Designing a nanobody against a cobalamin binding protein

The target, a cobalamin binding protein from Armatimonadota: MYTYDMMEEMSECTVLSCPAQFSRLSAEAKLFQSLSDATRLAILKALVVRPLRVVDLCALTGRAQPNVSAHLACLRDSGLVIGKPKGRETYYAIAEPEMIAALKATERVVSKVGHRICGCPLLPLLEQ

The starting nanobody, numbered sequentially along its chain: QVQLVETGGGLVQAGGSLRLSCAASGNIEDLDQMGWYRQAPGKQRELVAAIILTFLIHYADSVQGRFTISRDNAKNAVYLQMNSLTPEDTAVYFCNANKRRSVRTDDYYEYWGQGTQVTVSS

A model of the two together, with the target as the first chain:
């Protein structure tokens, strides 16, 4: 019987806790799983352009601050986003430069096959 | 270096429509964000609509459902279709674009057009 704890352990996989090949594959799977949430994806895309505060991200995603803050915490714990203090505020930025390239590359893929992806009834839609 | 030129402004009756165009001197596919701001007399410039990267689109609450931002890569342009206009939409409309300077820095380039007047009469 599989439990939610097994799924959460996969999201916290480290190199030391898995064989090297399985650890890397598990980490890759969790990376894509972390990007599959519409709000987290929108947050990451906004951060490609420039660092932003939580209030800016709320405005751009149309989501409430507790929701955006929870997604930012997930992204920060995953090493994809870093908080940078600036005065009394925190600006969030993409921590890994290669994530910027990856996000842009996924948009090029969607430009080619997006109609097939949107036509799949098992995939969530991110439209307003 | 990117230059932005707006066209399509003018005078229109309340309830009418206008389509603003923004032609870019550089390839708009190289820009990370494009959008429209507006500034009414005596007010601060406010964001109206933006395309972030390719597919993330944001609208100000005041224009949601009435305005549509789009881009046409073949014409190297971004558009703002404005429907159901009211006198409160009267402003100078500015095309804007942003481009991240490098993946290794958080700095960015910011470009602005000269603006086009939209006037909506009662």
């Amino acid at each position: 019987m599989y439990t939610y704890d097994m799924m959460e352990e996969m999201s916290e996989c480290t190199v030391l806790s898995c064989p090297a090949q399985f650890s890397r594959l598990s980490a890759e799977a969790k990376l894509f799983q972390s990007l599959s949430d519409a709000t987290r994806l929108a947050i990451l895309k906004a951060l490609v352009v420039r660092p932003l505060r939580v209030v800016d991200l709320c405005a751009l995603t149309g989501r409430a601050q507790p929701n955006v803050s929870a997604h930012l915490a997930c992204l920060r714990d995953s090493g994809l986003v870093i908080g940078k203090p600036k005065g009394r505020e925190t600006y969030y930025a993409i921590a890994e430069p290669e994530m910027i390239a990856a996000l842009k590359a996924t948009e090029r893929v969607v430009s080619k096959v997006g109609h097939r992806i949107c036509g799949c009834p098992l995939l969530p839609l991110l439209e307003q | 270096q990117v230059q932005l030129v707006e066209t399509g402004g003018g005078l229109v009756q309340a309830g009418g429509s206008l389509r603003l165009s923004c032609a870019a001197s550089g390839n708009i596919e190289d820009l990370d964000q494009m959008g429209w701001y507006r500034q009414a007399p005596g007010k601060q410039r406010e964001l109206v609509a933006a395309i972030i990267l390719t597919f993330l689109i944001h609208y100000a609450d005041s224009v949601q459902g009435r305005f549509t931002i789009s881009r046409d890569n073949a014409k190297n342009a971004v558009y703002l279709q404005m429907n159901s206009l009211t006198p409160e939409d009267t402003a100078v409309y500015f095309c804007n674009a942003n481009k991240r300077r490098s993946v290794r820095t958080d700095d960015y380039y910011e470009y602005w057009g000269q603006g086009t007047q939209v006037t909506v009469s009662s």

All structures and effects described here are computed predictions rather than measurements, and real binding may differ.

1. The first mutant swaps F to L at position 55, in the binder's CDR2, and the predicted effect is neutral. F55 rests against E107 and V110 on a target helix. Leucine reaches both and adds a backbone hydrogen bond to E107, while the binder's neighboring T54 loses its packing against that glutamate. A smaller hydrophobic side chain seems to cover this patch about as well as a ring. The starting sequence remains the best design so far.

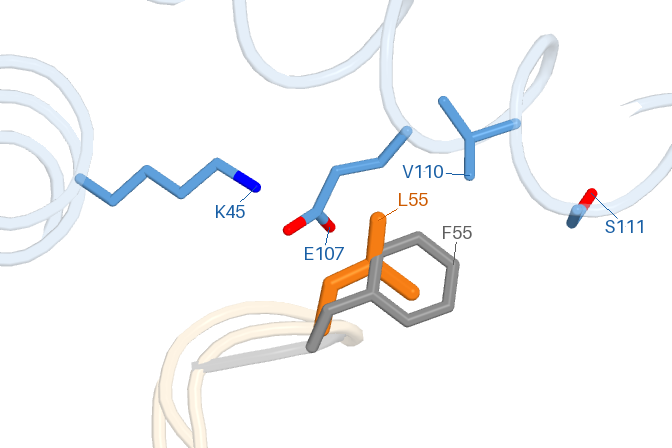
F to L at position 55 beside the target's E107 and V110, with the old side chain in gray, the new one in orange and target residues in blue. Dashes in these pictures mark polar contacts in a single prediction; the text counts only contacts that most of the models share.

2. Swapping R to K at position 100, in CDR3, has a strongly negative predicted effect. The binder's R100 donates hydrogen bonds to the backbone of the target's L47 and V48 and lies against the target's I100. With lysine, the complex can no longer be modelled reliably. Both residues are positive, so charge alone appears insufficient. Arginine's flat guanidinium group can reach several backbone carbonyls at once, an arrangement that lysine's single amino group probably cannot reproduce.

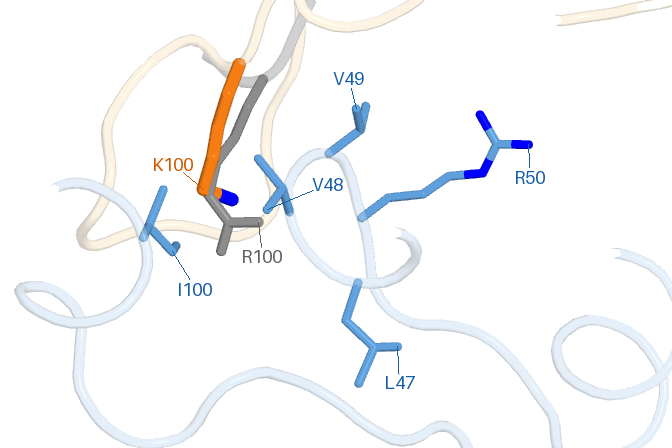
R to K at position 100, with the target's L47, V48 and I100.

3. For Y to E at position 108, also in CDR3, the predicted effect is strongly negative. The binder's Y108 lies against the target's R50, and the mutant has no dependable bound arrangement. Glutamate might seem a natural partner for arginine, but an aromatic ring offers a broad face for the arginine to rest on. That surface is probably worth more here than an opposite charge.

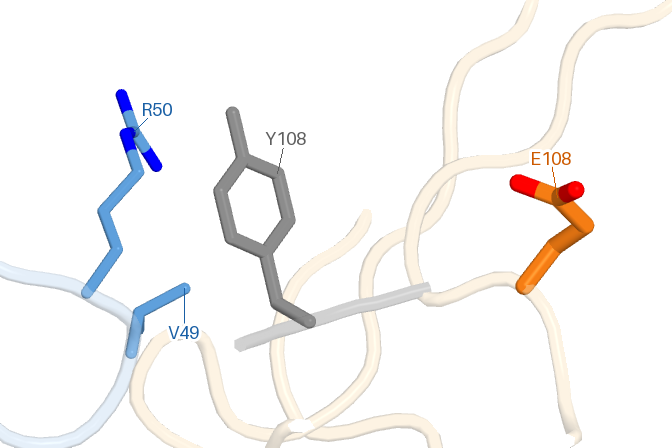
Y to E at position 108, laid onto the earlier design's pose, with the target's V49 and R50.

4. The swap of V to P at position 103, in CDR3, has a positive predicted effect. Valine sits against the target's P97 and I100, whereas proline only grazes them, so the contacts do not explain the gain. Proline restricts the backbone and may help hold the loop in a suitable shape, though that is an inference. This mutant becomes the best design so far, and P103 is carried forward.

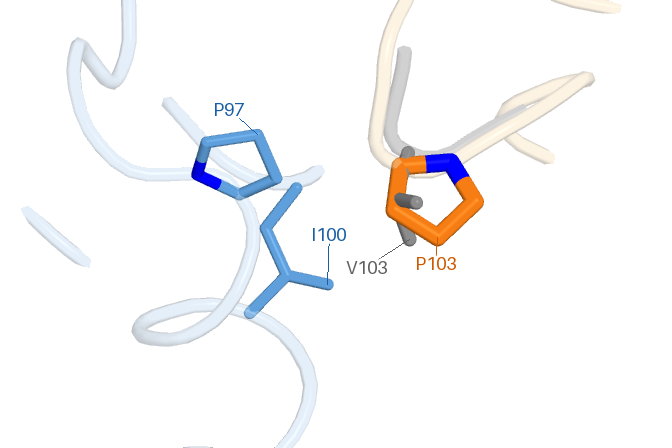
V to P at position 103, with the target's P97 and I100.

5. With T to N at position 54, in CDR2, the predicted effect is negative. T54 lies against the target's E107 and hydrogen bonds to it through both side chain and backbone. Asparagine keeps the packing and a side-chain hydrogen bond, but the backbone bond disappears. Elsewhere, the binder's L56 and H58 gain contact with the target's A46 and A59, respectively, while its Q33 slips off the target's V49. Threonine's short, branched shape probably positions the loop better against the glutamate, and T54 stays.

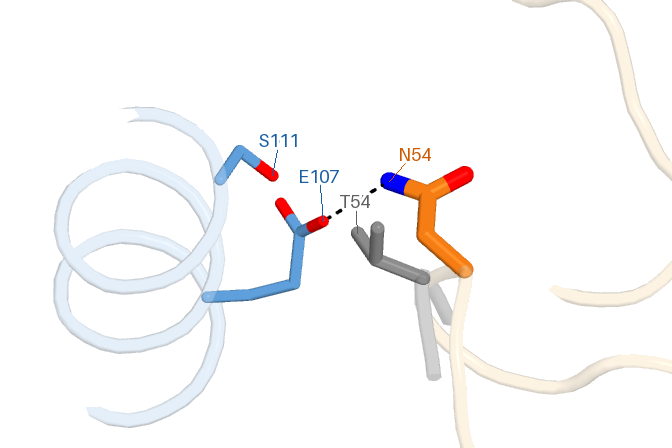
T to N at position 54, with the target's E107 and S111.

6. Changing P to W at position 103 gives a negative predicted effect. Where proline has only light contact with the target's P97 and I100, tryptophan presses against P97, and the binder's L53 also gains contact with the target's K104. However, the binder's R100 loses its hydrogen bond to the target's L47 backbone, its R104 leaves P97, and its Q33 leaves V49. The bulky ring seems to make its own contact by displacing more useful ones. Proline is retained.

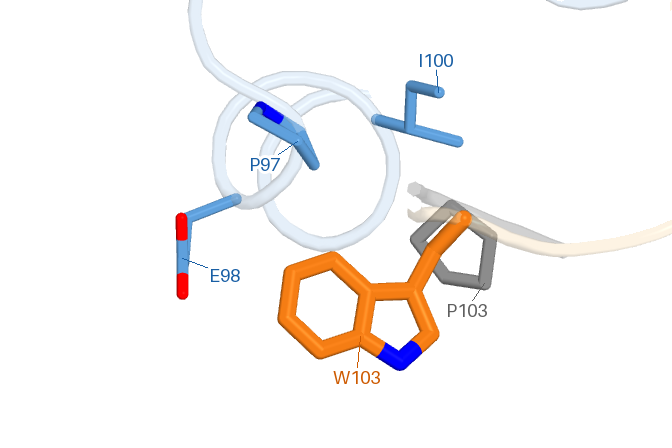
P to W at position 103, with the target's P97, E98 and I100.

7. The predicted effect of Q to R at position 33, in CDR1, is negative. Q33 touches the target's V49 and hydrogen bonds to its R50. Arginine still touches V49, but it trades the hydrogen bond for a positive charge close to R50. Repulsion is the likely cost, and a new salt bridge between the binder's D30 and the target's K104 does not make up for it. The swap is dropped.

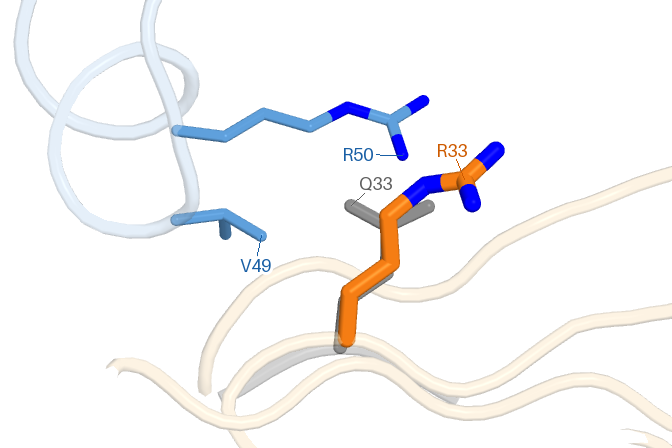
Q to R at position 33, with the target's V49 and R50.

8. A mutant with D to K at position 106, in CDR3, shows a strongly negative predicted effect. D106 sits against the target's P51 and forms a salt bridge with K84 on a target strand. After the swap, the nanobody's placement on the target is uncertain. Reversing the charge removes the partner of K84 and would bring lysine up against lysine, which plausibly accounts for the loss.

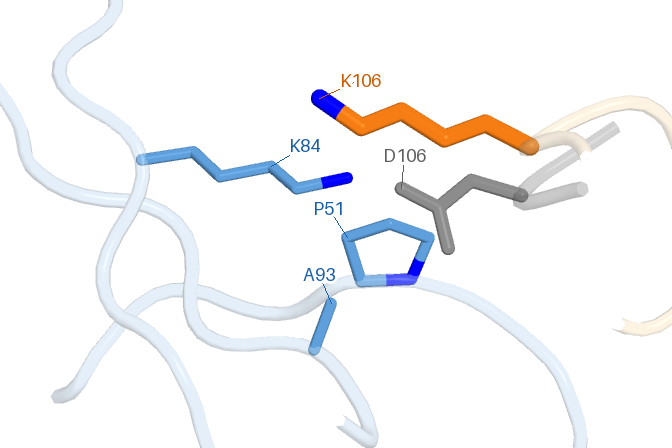
D to K at position 106, laid onto the earlier design's pose, with the target's P51, K84 and A93.

9. Swapping L to R at position 56, in CDR2, is predicted to have a negative effect. L56 rests on A42 in a target helix, but arginine makes no lasting contact with the target. The binder's framework residue L47 picks up contact with the target's L60, without rescuing the mutant. The small nonpolar surface of an alanine offers little to a charged group, so this site probably prefers a hydrophobic side chain. Leucine stays in the best design so far.

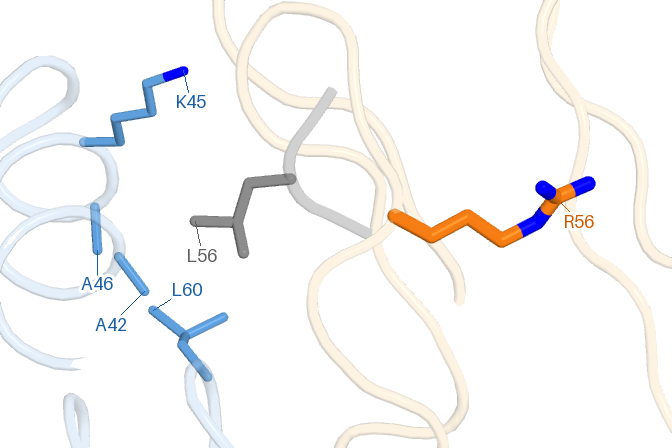
L to R at position 56, with the target's A42, K45 and A46.

10. For R to M at position 100, the predicted effect is strongly negative, and no trustworthy complex emerges. Methionine is long and could in principle lie against the target's I100, but its side chain cannot donate the hydrogen bonds that arginine makes to the target's L47 and V48 backbone. Lysine preserves the charge and methionine much of the nonpolar stem, yet neither substitutes. Together they suggest that the guanidinium group itself is what matters.

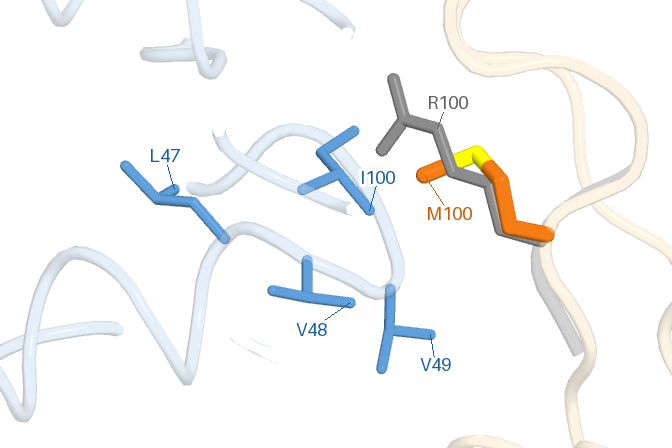
R to M at position 100, with the target's L47, V48 and I100.

11. The swap of F to W at position 55 has a neutral predicted effect. In the best design so far, F55 contacts the target's E107, V110 and S111, and tryptophan keeps E107 and V110 but loses S111. Leucine, phenylalanine and tryptophan all fare about equally, which suggests that this spot accepts hydrophobic side chains of varied size without rewarding extra bulk. F55 is kept.

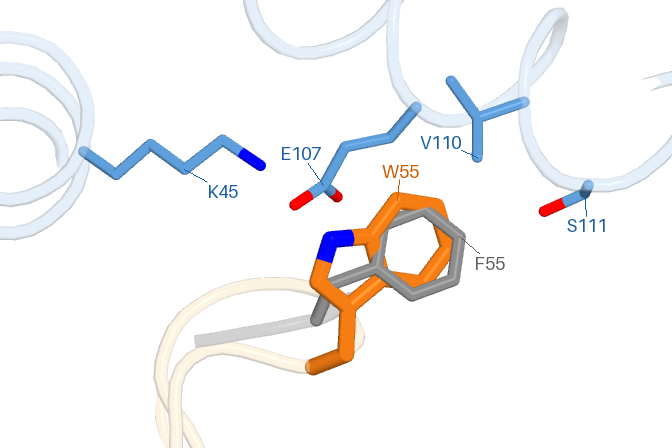
F to W at position 55, with the target's E107, V110 and S111.

12. With D to F at position 106, the predicted effect is strongly negative. Aspartate touches the target's P51 and pairs with its K84, whereas phenylalanine spreads across P51, I82, K84, Y91 and A93 and gives up the salt bridge. Elsewhere, the binder's D30 and L53 gain contact with the target's K104 and its D32 with V48, while its I52 comes away from L60. The interface looks richer, yet the mutant is rejected. Both lysine and phenylalanine remove the negative charge facing K84, so that charge seems more valuable than added surface.

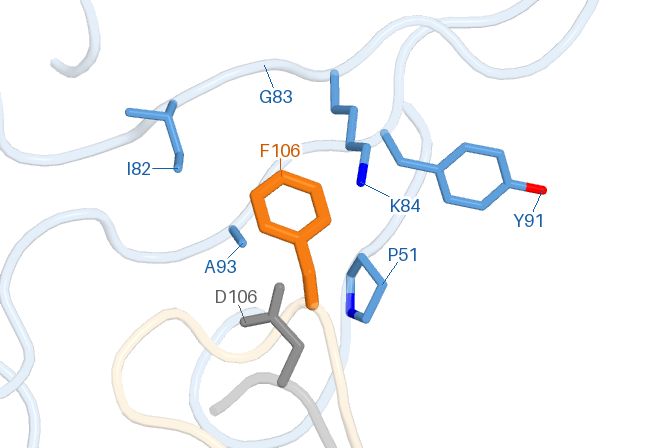
D to F at position 106, with the target's P51, I82, K84, Y91 and A93.

13. Changing L to M at position 56 has a positive predicted effect. Leucine touches only the target's A42, while methionine extends along the helix to K45 and A46 as well. A salt bridge also appears between the binder's R104 and the target's E98. Arginine's result at this position suggests that length alone is not enough, and methionine probably suits the surface because it is long, flexible and uncharged. M56 joins P103 in the best design so far.

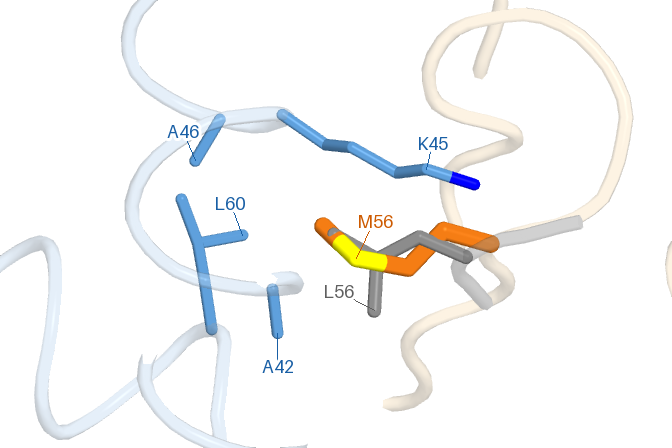
L to M at position 56, with the target's A42, K45 and A46.

14. The predicted effect is strongly negative for I to T at position 52, in CDR2. I52 makes a hydrophobic contact with the target's L60, and with threonine the nanobody has no well-defined position on the target. Threonine is branched like isoleucine, but it is shorter and carries a hydroxyl. It probably leaves a gap and puts a polar group against a nonpolar surface, so I52 stays.

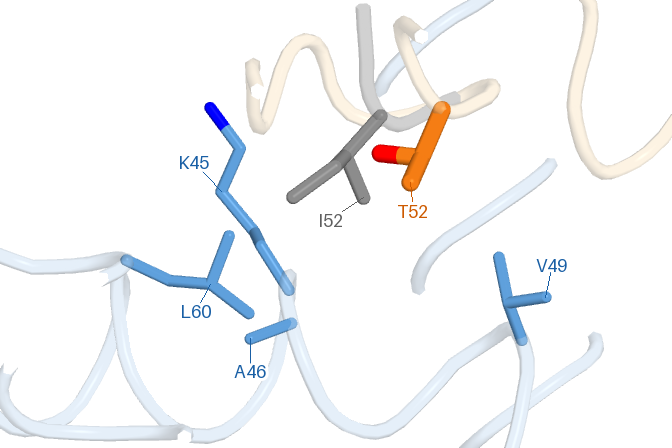
I to T at position 52, with the target's A46, V49 and L60.

15. Swapping N to I at position 98, in CDR3, gives a positive predicted effect. Asparagine only brushes the target's V49 and R50, whereas isoleucine settles against both. The binder's L53 also gains contact with V49, and its P103 sits more firmly against the target's I100. A hydrophobic side chain likely makes a better partner for the valine and for the nonpolar stem of the arginine. The swap is kept.

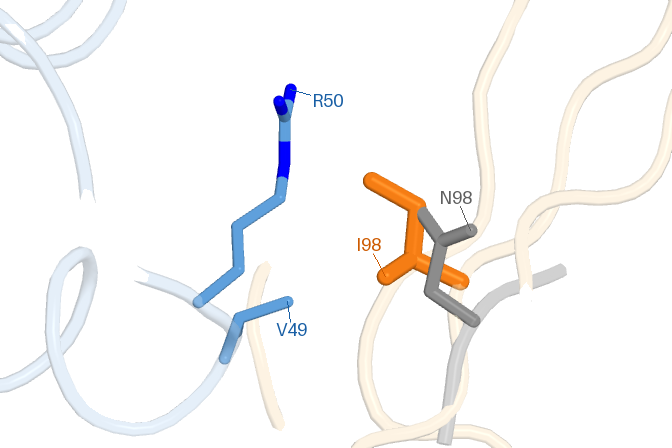
N to I at position 98, with the target's V49 and R50.

The best design overall combines V to P at position 103, L to M at position 56 and N to I at position 98. It is predicted to be far better than the starting nanobody, and its interface is modelled with confidence.

Its sequence is: QVQLVETGGGLVQAGGSLRLSCAASGNIEDLDQMGWYRQAPGKQRELVAAIILTFMIHYADSVQGRFTISRDNAKNAVYLQMNSLTPEDTAVYFCNAIKRRSPRTDDYYEYWGQGTQVTVSS

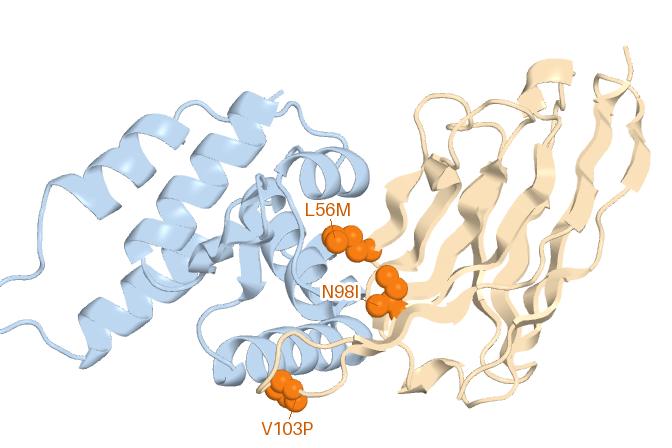
The whole final complex, with the target in pale blue, the binder in pale orange and the side chains that differ from the start as orange spheres.

Against this target, the predictions favor a binder that keeps a few specific partners. In CDR3, these are arginine at position 100 to hydrogen bond with the target's L47 and V48 backbone, aspartate at 106 to pair with the target's K84, and tyrosine at 108 to lie against its R50. In CDR2, they are isoleucine at 52 against the target's L60 and, less critically, threonine at 54 to hydrogen bond with its E107. The binder's D32, L53 and H58 also contact the target, but no mutant tests them.

Around these, the predictions favor well-fitted nonpolar side chains: methionine at 56 along the target's A42 and K45, isoleucine at 98 against its V49 and R50, and a compact proline at 103 beside its I100. Position 55 accepts leucine, phenylalanine or tryptophan. The predictions disfavor positive charge at 33, 56 or 106, a bulky ring at 103, a small polar residue at 52, and glutamate in place of the ring at 108. They also argue against replacing the arginine at 100, even with lysine, and against giving up the salt bridge at 106 for more hydrophobic contact.